# Mutations in a nanobody designed against a DUF4160 domain-containing protein

The target is a DUF4160 domain-containing protein from Methylobacteriaceae.

Target sequence: MGYARLPTVLRLGSLRVVIYPADHRPAHVHMIGDGNEAVFILGCPDGPIVLRENRGFAFATVRAIARDLAGHRAHLCESWRHIHG

Starting nanobody, numbered sequentially rather than by an antibody scheme: QVQLVESGGGLVQAGGSLRLSCAASGSIFSTYDMGWYRQAPGKQRELVAVIDTDDFPLYADSVEGRSTISSDNAKNTVYLQLSSLKPEDTAVYYCNAASSSSRYAGSPESYWGQGTQVTVSS

Predicted complex (target, then binder):
Amino acid sequence: MGYARLPTVLRLGSLRVVIYPADHRPAHVHMIGDGNEAVFILGCPDGPIVLRENRGFAFATVRAIARDLAGHRAHLCESWRHIHG
Amino acid sequence: QVQLVESGGGLVQAGGSLRLSCAASGSIFSTYDMGWYRQAPGKQRELVAVIDTDDFPLYADSVEGRSTISSDNAKNTVYLQLSSLKPEDTAVYYCNAASSSSRYAGSPESYWGQGTQVTVSS
């Protein structure tokens, strides 16, 4: 991969929370780690976290991720806004 | 050891509603996250709706706005209310109970029911 970097905006244990600059609304994050990826819609500013896609994470892990993302929603929504306007 | 029994499935016309019930052995809702998953023929099992031990729900995008997960600790039962049903919702629906584990290390154990068929006709 060239010099383009994936913008990690938060780390949850071994997992990276990533917002890609090329992504489109609604505001969402990619959870990347352990060879797996999942996509969560953030529901900014006050909506619920919603699972859009899960590629490889165990269901229990997806649930734990969702709860932790909800606890960081304000930070993540701010990060989305900084990246996408 | 946890045993889960689903009920409430059946044949329903598009636009209709169903309430699925999952009765669990013992009083487990303070210890286990509960959830509903579904599997259509030829597809992988997917998350529909889950609720953690603090009653915080997570829904799949495909059912958000059309489903409600809830629990009744007195009856040791978790419910999934489905509305505005579409043929694409046709699947076997499974109840799951999973212990919370150390963060992102995965759960050591989870328990599945035998499933209840939901069929949505056009």

All structures and binding effects described here are computed, not measured.

## CDR2 and CDR3 at the target's strands and helix

Round 1. Incorporating L58->I, Y59->R and Y104->W is predicted to reduce affinity sharply. In the starting design, CDR2 residue L58 sits among target F40, I49, V50, V62 and A66, while the backbone of Y59 hydrogen-bonds to target L51. In CDR3, Y104 lies against target L12, L15, T61, A64 and I65 and hydrogen-bonds to target D68. The variant has no reliable pose, so the cause is unresolved. The starting design remains the incumbent.

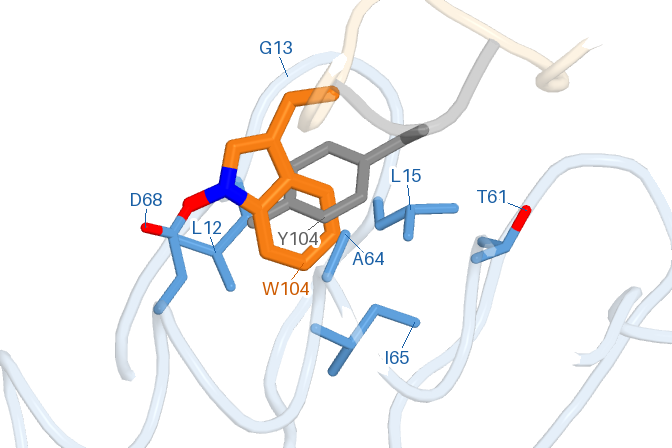
Y104->W near target L12, L15, I65 and D68, with the old side chain gray, the new one orange and target residues blue. Only one of the repeated predictions is pictured each time, with dashes for its possible hydrogen bonds; a bond that most other predictions lack is treated as absent in the text.

Round 2. The CDR3 mutations S99->Q, R103->G and A105->K improve predicted affinity for the target. Position 103 gives up a salt bridge with target D68 and now only grazes target A64. K105 forms a salt bridge with target D34, where alanine had no stable contact, and position 99 makes no lasting contact before or after. The new charge pair or a more flexible loop may be responsible. All three mutations pass into the new incumbent.

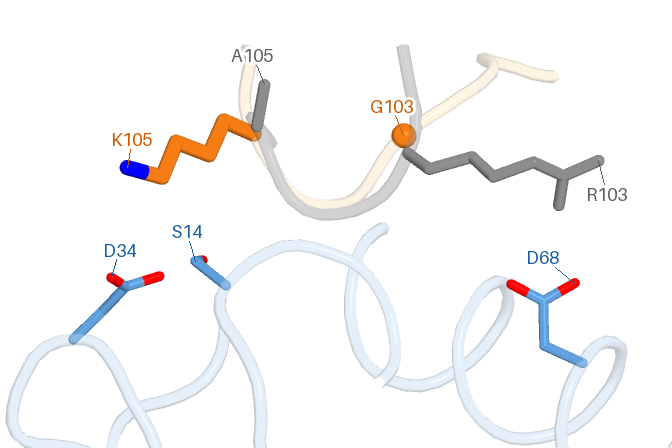
R103->G and A105->K, with target S14, D34 and D68.

Round 3. The variant with D54->Y and G103->V shows a large predicted affinity loss. Tyrosine cannot keep the salt bridge from CDR2 residue D54 to target R67, and a branched valine may restrict CDR3 beside target A64. Without a dependable pose, both explanations are tentative, and the incumbent stays.

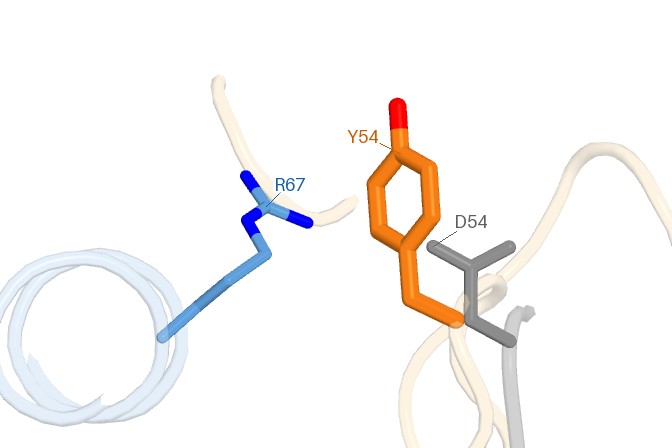
D54->Y beside target R67.

Round 4. Incorporating Y59->Q and Y104->F is expected to reduce affinity greatly, and neither is kept. Q59 preserves the backbone hydrogen bond to target L51. F104, however, rests only on target T61, having lost the tyrosine's other packing and its hydrogen bonds to target D68 and T61. This suggests that the hydroxyl helps seat the ring, although the two mutations are not separated.

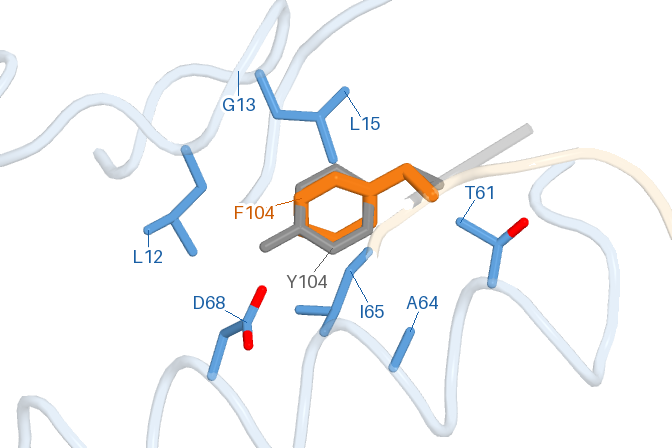
Y104->F, with target L12, L15, T61, A64, I65 and D68.

## Contacts along the target helix

Round 5. Together, S101->P and P108->V in CDR3 improve predicted affinity. Serine had no persistent contact, whereas P101 lies against target A60 and A64. V108 touches target A60, as the proline did. Binder Q99 gains a backbone hydrogen bond to target R63, while framework Y37 loses its hydrogen bond to that arginine. A compact, rigid proline plausibly suits the flat surface formed by these alanines. The pair is carried forward.

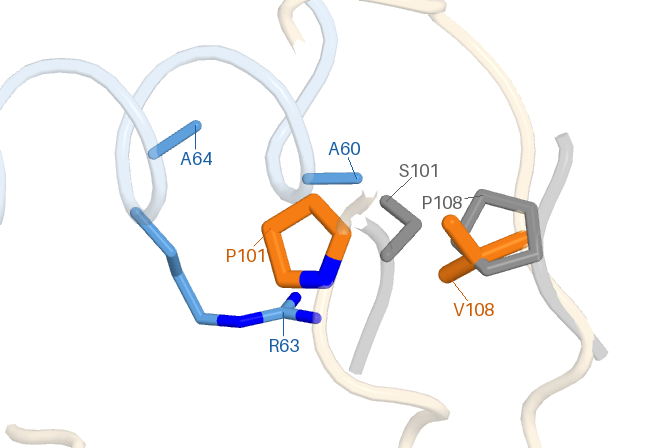
S101->P and P108->V, with target A60, R63 and A64.

Round 6. The variant with L58->I, Y59->W and Y104->K gives a large predicted affinity loss, and the incumbent stands. No trustworthy pose emerges. Lysine could in principle pair with target D68, but it lacks the ring that covers target L12, L15 and I65. The altered shapes at binder positions 58 and 59, next to the target's strand, may also contribute.

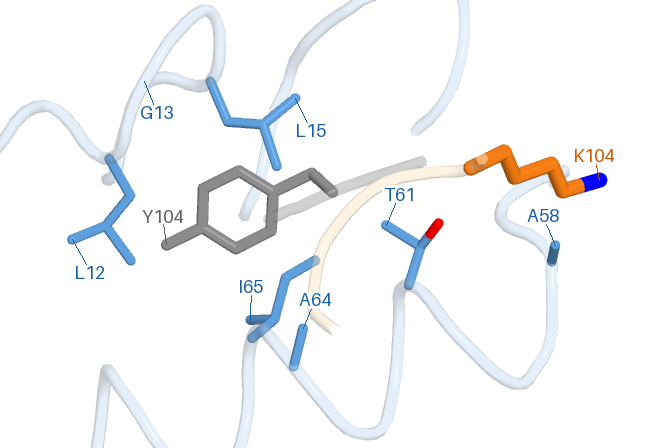
Y104->K laid onto the incumbent's pose, with target L12, L15, T61, A64 and I65.

Round 7. Incorporating F56->Q and K105->Q is predicted to reduce affinity, so the incumbent is retained. CDR2 residue F56 covers target A66, R67 and A70, and glutamine keeps none of these contacts. K105 by now only brushes target A60 and T61, and Q105 only T61. The salt bridges from binder D33 to target R63 and binder D61 to target R52 also disappear, as does the binder's Q99 hydrogen bond. Removal of the aromatic ring seems the likelier cause.

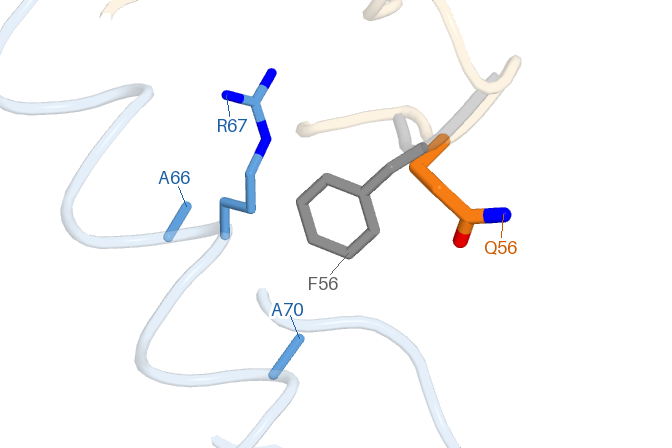
F56->Q, with target A66, R67 and A70.

## Around the target's arginines and neighboring surfaces

Round 8. Pairing D33->Y in CDR1 with V50->E in CDR2 greatly weakens predicted affinity, and both are dropped. The salt bridge to target R63 moves from binder D33 to E50, while Y33 lies against that arginine and hydrogen-bonds to target R67. Binder Y37 and N96 gain hydrogen bonds to target R63, but the binder's D61 salt bridge and Q99 hydrogen bond are lost. These exchanges do not readily explain so large a drop, though burying a glutamate in place of valine may be costly.

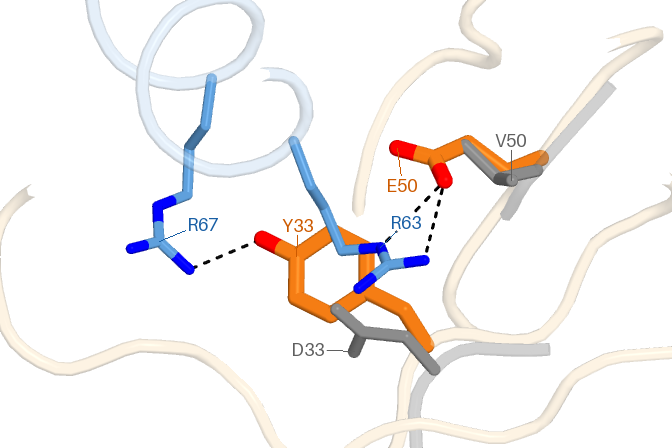
D33->Y and V50->E, with target R63 and R67.

Round 9. The variant with Y59->F and G103->N is at about parity in predicted affinity and does not replace the incumbent. F59 retains the backbone hydrogen bond to target L51, and N103 skims target A64 as glycine did. A new salt bridge from binder D33 to target R67 and packing of binder P101 on target R63 bring no evident benefit. The hydroxyl of binder Y59 appears dispensable, consistent with a contact made through the main chain.

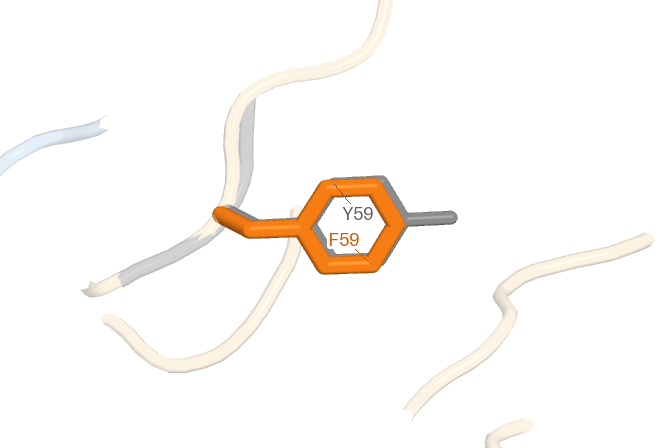
Y59->F, with no target residue near enough to be drawn.

Round 10. Incorporating F56->K, L58->I and G103->Y is predicted to reduce affinity severely, leaving the incumbent in place. The pose is too uncertain to interpret. Lysine would replace the ring lying on target R67 with a like charge, isoleucine would reshape the contact with target I49, V50 and A66, and tyrosine would add bulk near target A64.

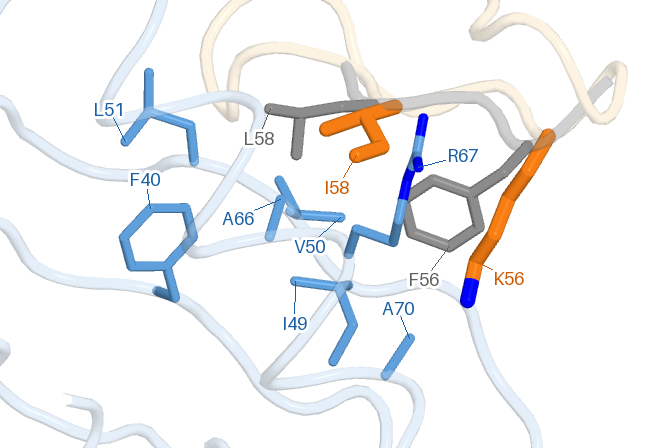
L58->I and F56->K laid onto the incumbent's pose, with target I49, V50, A66, R67 and A70.

Round 11. Combining Y32->H and P101->L markedly weakens predicted affinity, and the variant is set aside. CDR1 position 32 has no sustained contact with either side chain. L101 loses the proline's packing on target A60 and A64, and the backbone hydrogen bonds from binder Q99 to target R63 and binder Y104 to target T61 go too. Proline may therefore hold the surrounding loop in shape.

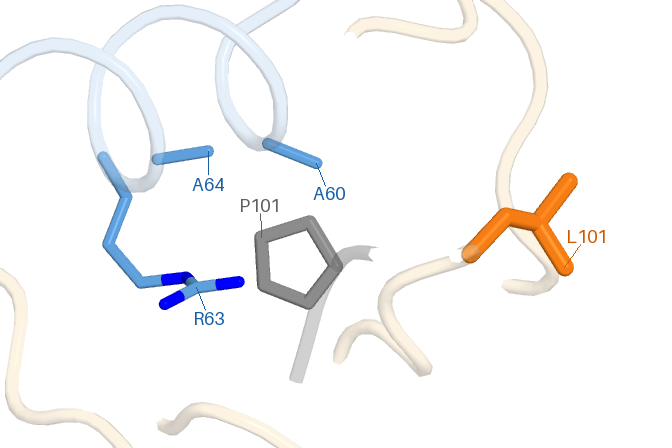
P101->L, with target A60, R63 and A64.

Round 12. The CDR2 variant with V50->L, D52->F and L58->D shows a large predicted affinity loss and is not adopted. It yields no credible pose. The mutations enlarge the side chain against target R63, remove the D52 salt bridge to target R67, and place a charge beside nonpolar target I49, V50 and A66. Any of these could be disruptive.

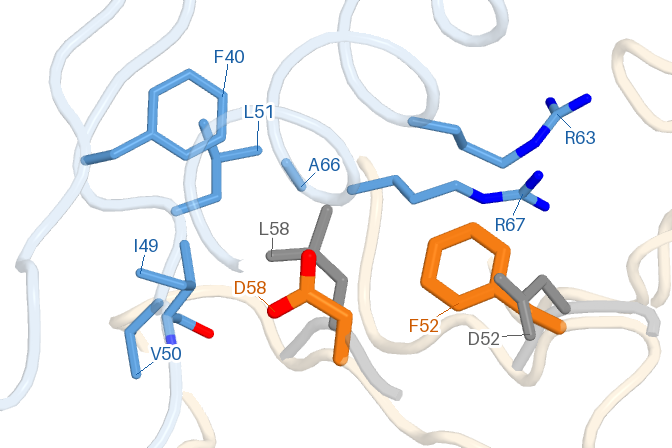
L58->D and D52->F laid onto the incumbent's pose, with target I49, V50, R63, A66 and R67.

## The CDR loops and the interface rim

Round 13. Incorporating P57->I in CDR2 and K105->G in CDR3 is predicted to boost affinity. Position 57 makes no stable contact in either form, and G105 merely grazes target T61, where lysine brushed target A60 and T61. Their neighbors gain packing, binder L58 on target L51 and binder Y104 on target G13. The benefit may be indirect, with a freer backbone letting these side chains settle. This variant becomes the incumbent.

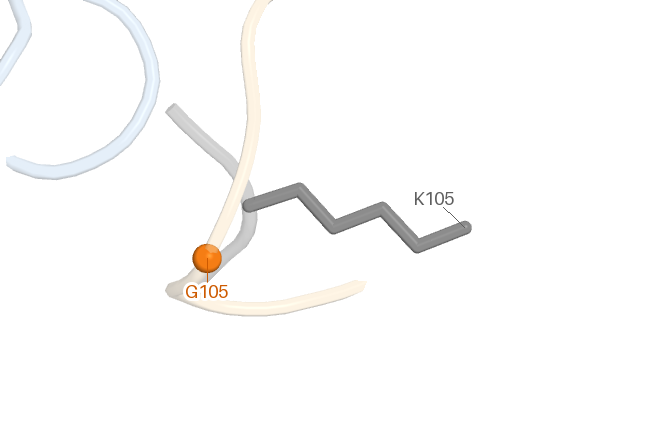
K105->G, with no target residue close enough to be shown.

Round 14. Together, F56->T and G103->P strongly weaken predicted affinity, and neither is retained. No well-defined pose is obtained. Threonine is probably too small to span target A66, R67 and A70 as phenylalanine does, and proline may constrain CDR3 unfavorably near target A64.

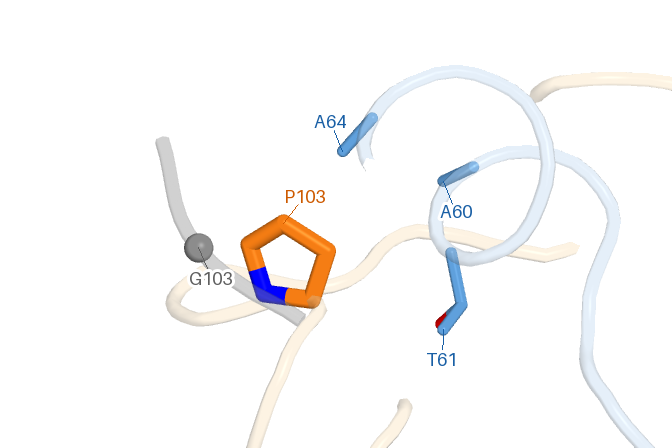
G103->P, with target A60, T61 and A64.

Round 15. The variant with D33->Y, L58->P and Y104->F gives a large predicted affinity loss, so the incumbent holds. Its placement on the target is uncertain. It removes the acid paired with target R63, the leucine against target I49, V50, L51 and A66, and the hydroxyl available to target D68, and their individual effects cannot be distinguished.

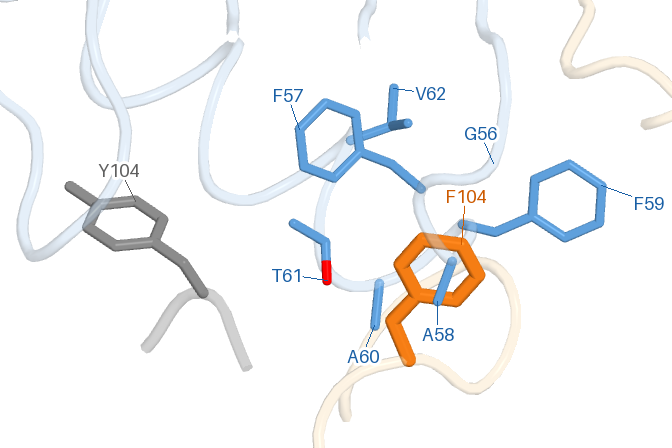
Y104->F laid onto the incumbent's pose, with target F57, F59, A60, T61 and V62.

Round 16. Incorporating P101->S, G103->R and Y104->R is expected to reduce affinity steeply, and the incumbent is unchanged. R103 packs against target A64, but S101 and R104 make no lasting contact. Binder D33 and V108 lose packing, and binder Q99 loses its hydrogen bond. In the framework, Y37 regains its bond to target R63 and L47 its contact with target F59, evidently without compensating. As S101 and R103 restore starting residues, the lost tyrosine is the main suspect.

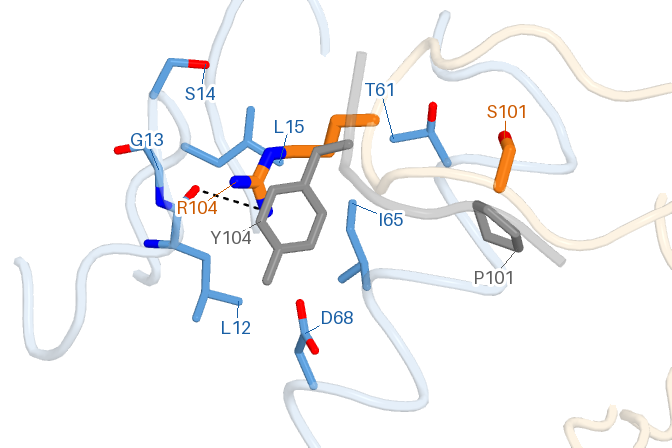
Y104->R and P101->S, with target L12, L15, T61, I65 and D68.

Round 17. The mutations Y32->H, Q99->E and G105->N leave predicted affinity essentially as is, and the incumbent is kept. H32 stays out of regular contact, E99 preserves the backbone hydrogen bond to target R63, and N105 only brushes target T61. The apparent tolerance of H32 points further to P101->L as the cause of the loss in round 11.

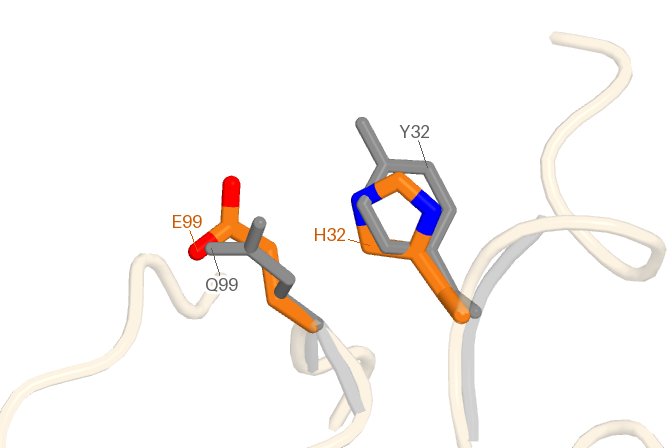
Q99->E and Y32->H, with no target residue within drawing range.

## The resulting interface

The best design is that of round 13, which has a confidently modelled interface and far higher predicted affinity than the start. Its net mutations are P57->I, S99->Q, S101->P, R103->G, A105->G and P108->V.

Final sequence: QVQLVESGGGLVQAGGSLRLSCAASGSIFSTYDMGWYRQAPGKQRELVAVIDTDDFILYADSVEGRSTISSDNAKNTVYLQLSSLKPEDTAVYYCNAAQSPSGYGGSVESYWGQGTQVTVSS

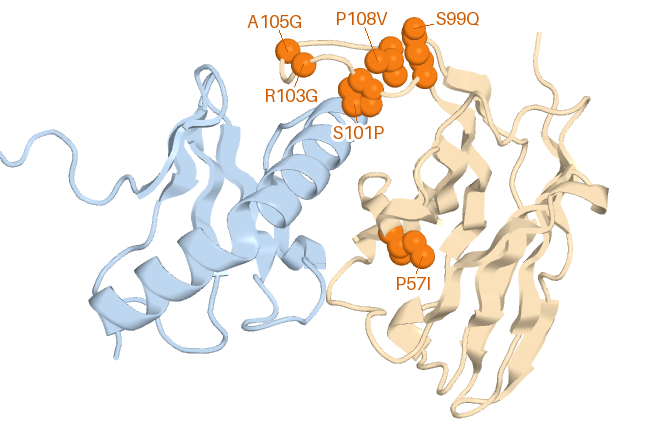
The final complex, with the target pale blue, the binder pale orange and side chains that differ from the start as orange spheres.

The predictions favor a binder that covers the target helix from F59 to A70 and forms backbone hydrogen bonds with target L51 through binder Y59 and D61. Along the helix they favor tyrosine at binder position 104, whose ring meets target L12, L15 and I65 and which hydrogen-bonds to target D68. They also favor proline at 101 over target A60 and A64, phenylalanine at 56 across target A66, R67 and A70, and leucine at 58 between helix and strand.

Binder aspartates at 33 and 61 complement target R63 and R52, and nonpolar binder V50 rests against target R63. Framework Y37, R45 and W112 surround target F59. Glycine suits binder positions 103 and 105, where asparagine also appears acceptable.

The predictions disfavor replacing binder F56, L58, P101 or Y104, even with similar side chains such as isoleucine at 58 or phenylalanine at 104. They also disfavor variants that trade the aspartates near target R63 and R67 for aromatics. Since every mutation comes in combination, these preferences are inferred, but together they suggest preserving the close-fitting side chains and adjusting the loop residues around them.